A helical minibinder against the putative RNase AF_0947

The starting design is a 93-residue minibinder that lays its second helix across a helical face of AF_0947, a putative RNase from Archaeoglobus fulgidus. All structures and effects on binding described here are computational predictions, not measurements.

Target sequence: MRRRRYLEKLEWVEREINFATEHAMSDEVRKRAVLYSIMTAVEVVMDIVAMLVKDLGKQVEDDYTNISKLLEECVIEESEAELLRRYNGLRNAIAHHYNHLDLSKVERALTQLDELYEVAVKLVKTADKLAG

Starting binder: SGAYYANPEARDVVRELLRRKRRAQRDLLRILMGSDASPAGIRAQLRRRYDAARDEARDYLEREARGLSPEARRVARRSFNEFFNTVARMFLN

Predicted structure:
């Protein structure tokens, strides 16, 4: 049951990443759809992070604290923690600073979404290992 | 890993290869987490699924590469190798 929930979330991340990388930001409608998909993908990855923090027997807190807990537990490396923090920052920028959003930074983030997916895969694989 | 944006001509091919890579990773995770087979049986299932996914992606690449310039073809081929070697390292070792 818990494994199934992890896999369902990973599939959701995959769908949102596929959508975000498949479509051009050629007009306002497509731009908003792509940005929403990036934001949703990151939110679901943060859900996976929180689930794993709980499965490690740790207190679930805010997203940045949860990332730090996975780093402290050696579940992720420093570079992976930095990537997760960078994407969480992008999610916040999309949600709260839309009018000042630098689209060139978004375009660069689009090129790294596969790295975000690889971290999500690693987290789900770790969750499986914990369940034995 | 940034090959998608290094060559605009190869962009669509690399994007599809990435889609196929992500699907392969999810399918392999599903086997790893859902199979009740022995450890050896799980390893065999992972190998079969990986080989099938890699071969299908290679067939896609070979079809699309015919229409690419030599440089775009090199980018697409390098991307394919990098992506599927990453999957293999994660699941077959």

Binder R22 lies mid-interface, resting against target I17 and Y117, hydrogen bonding to N18 and forming a salt bridge with D114. Around it, binder R19, K21 and R26 pair with acidic target side chains. Farther along the helix, binder L29 and M33 cover a more hydrophobic patch that includes target L7, V121 and V124, with M90 and F91 of the binder's fourth helix alongside.

The first variant combines M33→L with F91→V and is predicted to be beneficial. Leucine keeps methionine's contacts with target R3, L7 and D128 but no longer reaches V124, and the small valine gives up the ring's contact with target V121. These losses do not explain the gain. Both swaps enter the running best.

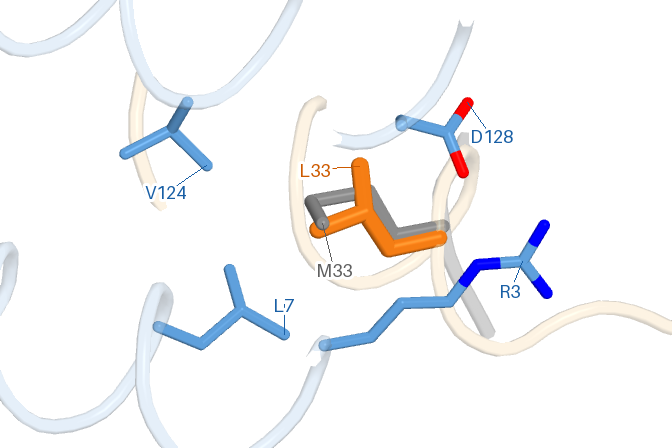
Binder swap M33→L, with the old side chain in gray, the new one in orange, and target R3, L7, V124 and D128 in blue. Here and below, any dashes link polar atoms that lie close in one sampled model; the text goes by what most predictions agree on, which may be fewer bonds.

Making R15→Q and L33→F is predicted to be neutral. On the second helix, glutamine hydrogen bonds to target T21, whose backbone the arginine had bound. The larger phenylalanine regains target V124, but binder Q25 and L29 lose touch with target V121, so the changes may offset each other. Neither swap is kept.

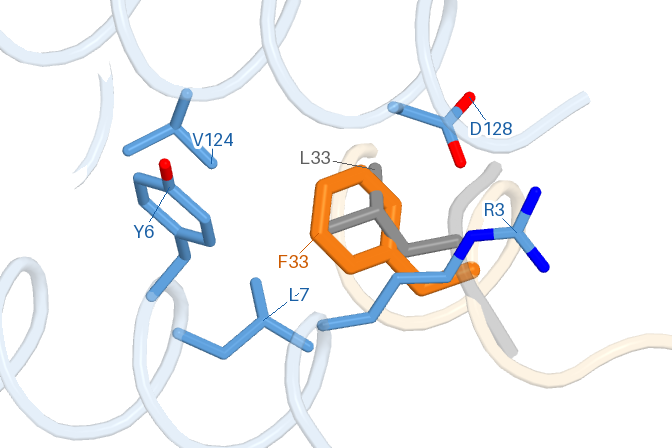
Binder swap L33→F among target R3, Y6, L7, V124 and D128.

Paired instead with S79→G, L33→F comes out ahead in the prediction. The ring again reaches target V124, this time without the losses at V121, and binder S1 gains hydrogen bonds to target E115. Position 79, on the binder's fourth helix, makes no lasting target contact as serine or glycine, so any effect there is presumably indirect. Neither swap can be credited alone, and both are carried forward.

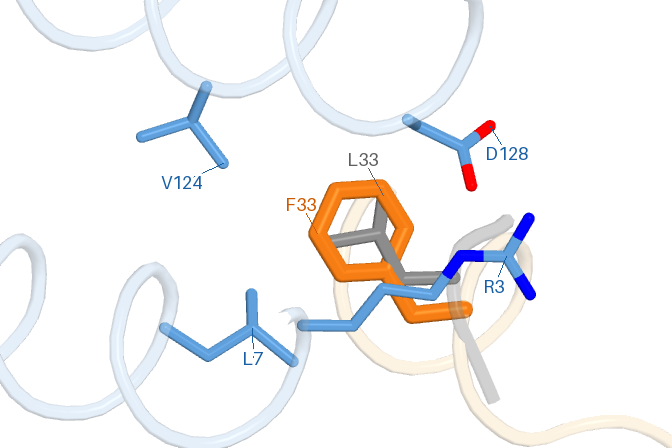
Binder swap L33→F beside target R3, L7, V124 and D128.

R26→L together with F33→M is predicted to boost binding slightly. Leucine still lies against target L10 and E11 but cannot form arginine's salt bridge to E14. Binder R23 takes over that pairing, and binder R30 settles against target L7. Methionine at 33 touches the same residues as phenylalanine. It appears that a salt bridge can be spared when a neighbor one helical turn away replaces it. This variant becomes the running best.

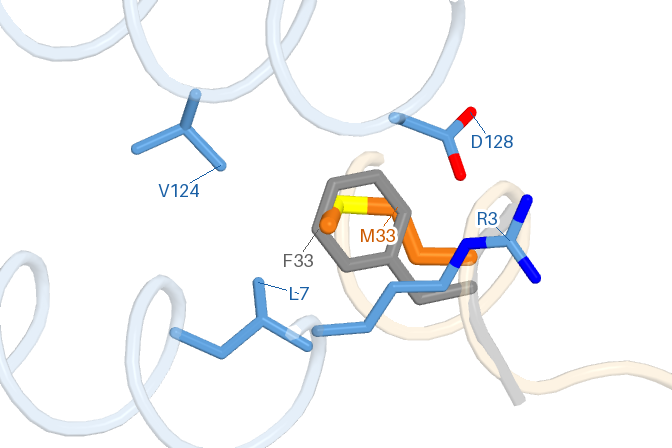
Binder swap F33→M with target R3, L7, V124 and D128.

The variant with R22→Y and L29→M is predicted to destabilize the complex severely and is dropped. Tyrosine preserves the packing against target I17 and Y117, but loses the hydrogen bond to N18 and the salt bridge to D114. Binder L18 and K21 also stop packing against target D114. Because methionine at 29 keeps leucine's contacts and adds target L10, the loss of arginine's polar network is the likelier cause.

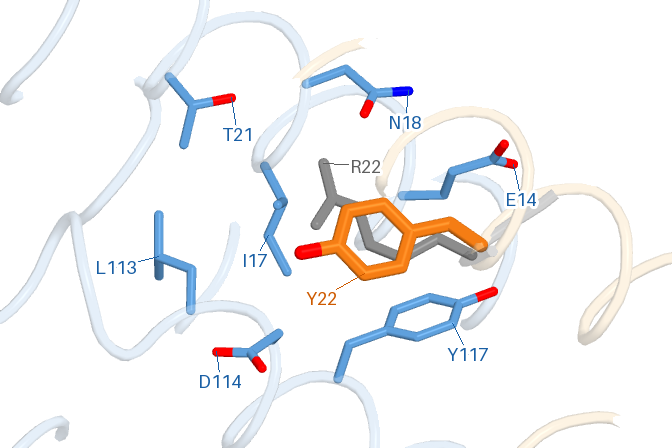
Binder swap R22→Y amid target residues including E14, I17, N18, D114 and Y117.

With R23→N and L26→V, the design comes out behind in the prediction. Binder residue 23 now offers target E14 a backbone hydrogen bond in place of a salt bridge, while valine touches target L10, E11 and E14. Leaving that glutamate without its charged partner may be costly, as may the lower helix propensity of both new residues. The running best stands.

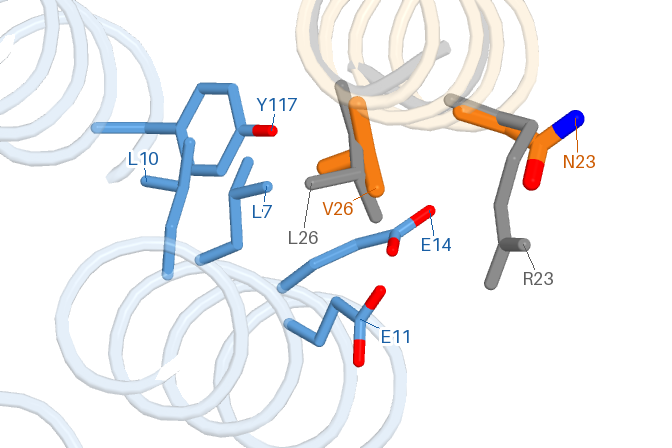
Binder swaps R23→N and L26→V near target L7, L10, E11, E14 and Y117.

G2→F and K21→R are predicted to be tolerated, with no real gain. Near the binder's N-terminus, phenylalanine trades a backbone hydrogen bond with target T111 for packing against it. Arginine at 21 retains the salt bridge to target E118 but lets go of D114, showing that even a swap that conserves charge can alter the pairing. Neither is adopted.

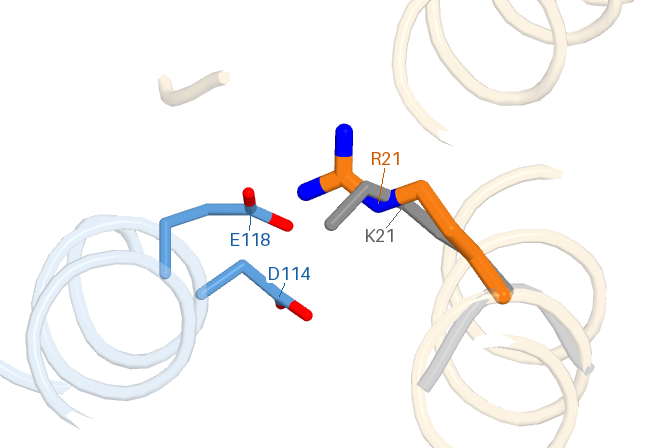
Binder swap K21→R opposite target D114 and E118.

The prediction is also neutral for L18→K with R30→K. Lysine at 18 leans on target D114 as leucine did, without forming a salt bridge. At 30, lysine reproduces arginine's packing against target L7 and its pairing with E11, which makes sense for two residues that carry a positive charge on a long aliphatic stem. The running best is unchanged.

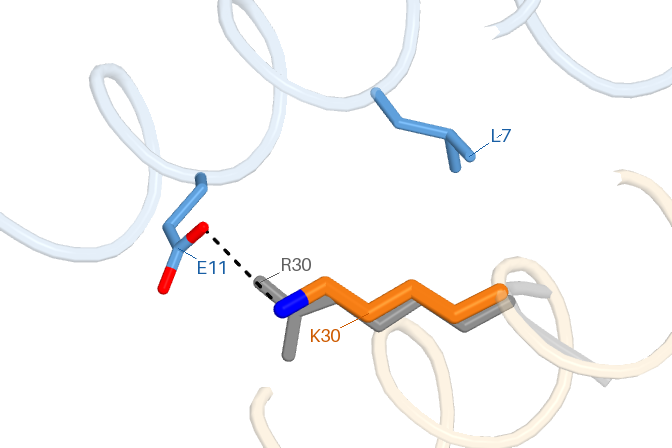
Binder swap R30→K next to target L7 and E11.

A variant carrying Y5→L and M90→F comes out level in the prediction. Leucine takes tyrosine's place against target T111. Phenylalanine rests on target V121 and K125, where methionine only grazed V121, but binder G2 loses its hydrogen bond and binder R15 its packing against target T21. The added contact brings no net benefit, and the pair is set aside.

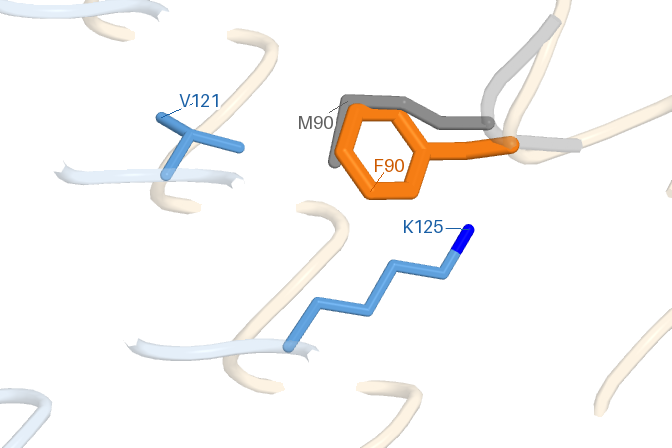
Binder swap M90→F beside target V121 and K125.

S1→D plus L18→R is predicted to diminish binding and is not kept. The terminal serine had hydrogen bonded to the backbone of target T111, whereas aspartate puts a negative charge near target E115. Arginine at 18 maintains the contact with target D114. Charge repulsion is a plausible cause, although binder G2, K21 and Q25 also lose contacts and either swap could contribute.

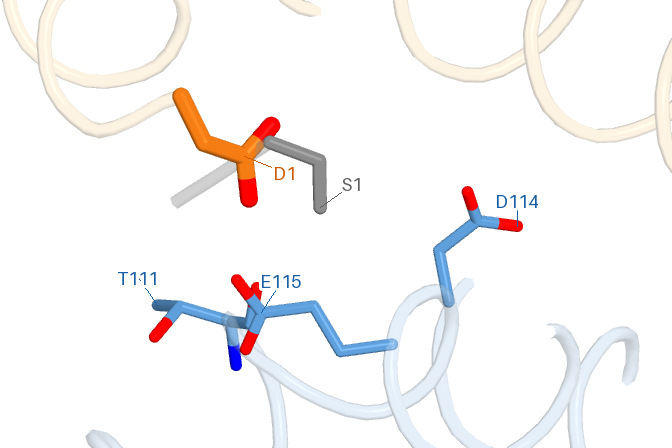
Binder swap S1→D near target T111, D114 and E115.

Combining R15→Y with L26→R is predicted to be strongly deleterious. Tyrosine stays against target T21 but loses the hydrogen bond to its backbone. Arginine at 26 recovers the salt bridge to target E14 and leaves L10, while binder R22 loses its salt bridge to target D114. Since earlier running bests carried R26, the tyrosine or the combination seems more suspect than that arginine alone. Both swaps are discarded.

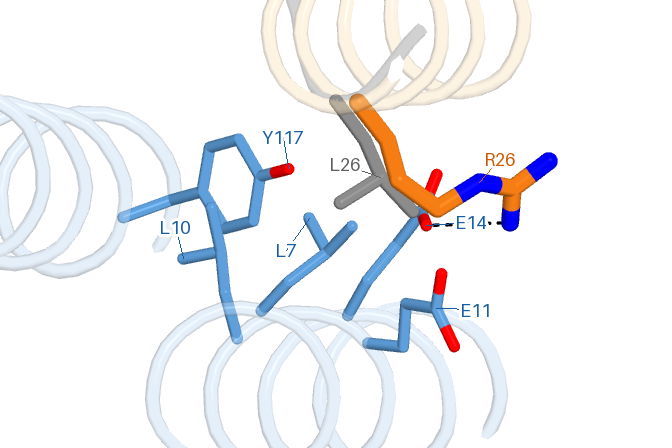
Binder swap L26→R among target L7, L10, E11, E14 and Y117.

R15→T with R19→Q is predicted to leave binding about the same. Threonine only brushes target T21 and E22, and glutamine lies against target N18 just as arginine did. Neither arginine seems essential, so the lost hydrogen bond at binder position 15 probably cannot by itself explain the previous result. The running best is retained.

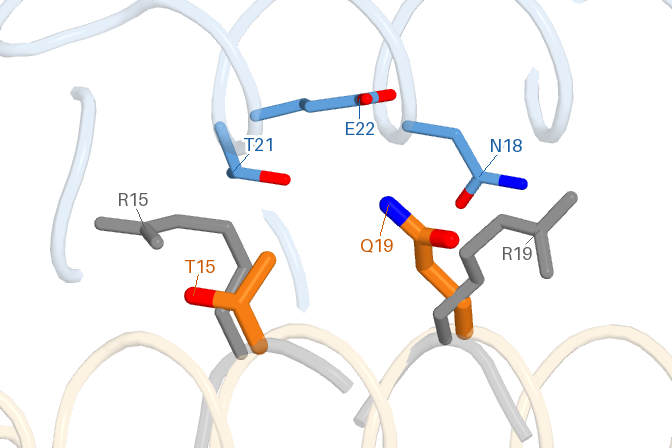
Binder swaps R15→T and R19→Q facing target N18, T21 and E22.

The swaps K21→Y and R22→L are predicted to be highly damaging and are rejected. The original pair forms salt bridges with target D114 and, through the lysine, E118. The variant cannot be placed reliably on the target, so its contacts are unknown, but removing both charges plausibly takes away a central anchor.

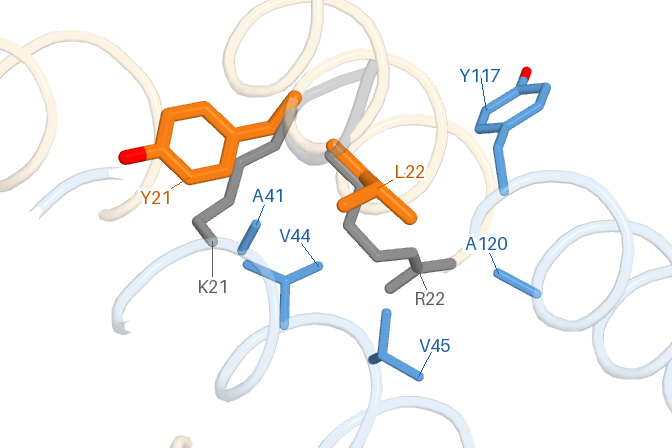
Binder swaps K21→Y and R22→L, with the old binder overlaid on the new pose near target A41, V44, V45, Y117 and A120.

With L26→E and R30→M, the design falls far behind in the prediction and is likewise dropped. Its position on the target is too uncertain to interpret. In the old arrangement, glutamate would sit near target E11 and E14, and methionine could not maintain arginine's salt bridge to E11. Added repulsion and lost attraction are therefore a reasonable guess at the cause.

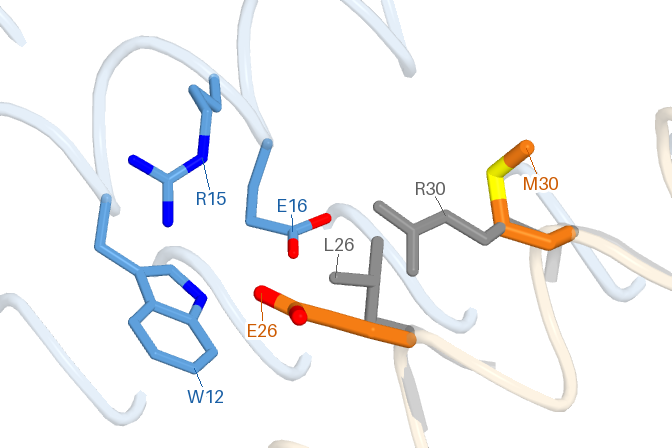
Binder swaps L26→E and R30→M, with the old binder overlaid on the new pose near target W12, R15 and E16.

The best design overall is the fourth variant, which carries R26→L, S79→G and F91→V, with position 33 back at methionine. It comes out far ahead of the start in the prediction, and its interface is modelled with confidence.

Final binder: SGAYYANPEARDVVRELLRRKRRAQLDLLRILMGSDASPAGIRAQLRRRYDAARDEARDYLEREARGLSPEARRVARRGFNEFFNTVARMVLN

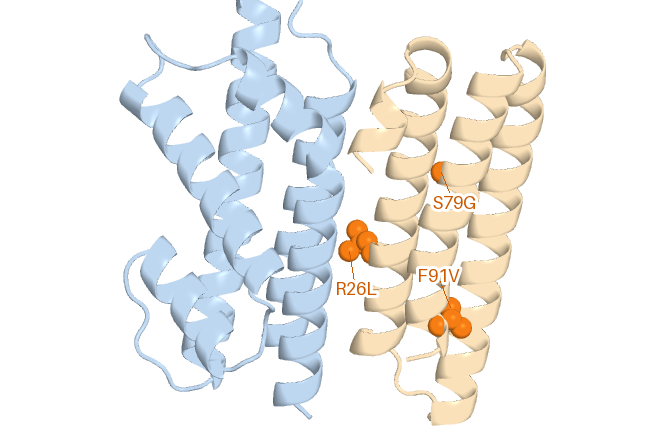
The final complex, with the target in pale blue, the binder in pale orange and the side chains that differ from the start as orange spheres.

The predictions favor a helix that presents positive charges to this target's acidic side chains and nonpolar groups to the patch beside them. At the center, binder K21 and R22 serve target D114 and E118, with the arginine also engaging I17, N18 and Y117. Binder R23 pairs with target E14, and a long basic residue at binder position 30 pairs with target E11. Binder L26, L29 and a hydrophobic residue at 33 cover target L7, L10, V121 and V124, while binder Q25 lies against target Y117 and V121. Binder G79 and V91 belong to favored variants, though their contacts do not show why.

Binder positions 2, 5, 18, 19 and 90 accept some change, and position 15 accepts glutamine or threonine. Because the swaps come in pairs, individual blame remains an inference. Still, the predictions argue against replacing binder R22 with an uncharged residue, leaving target E14 without a basic partner, combining tyrosine at 15 with arginine at 26, or bringing acidic side chains near target E11, E14 or E115.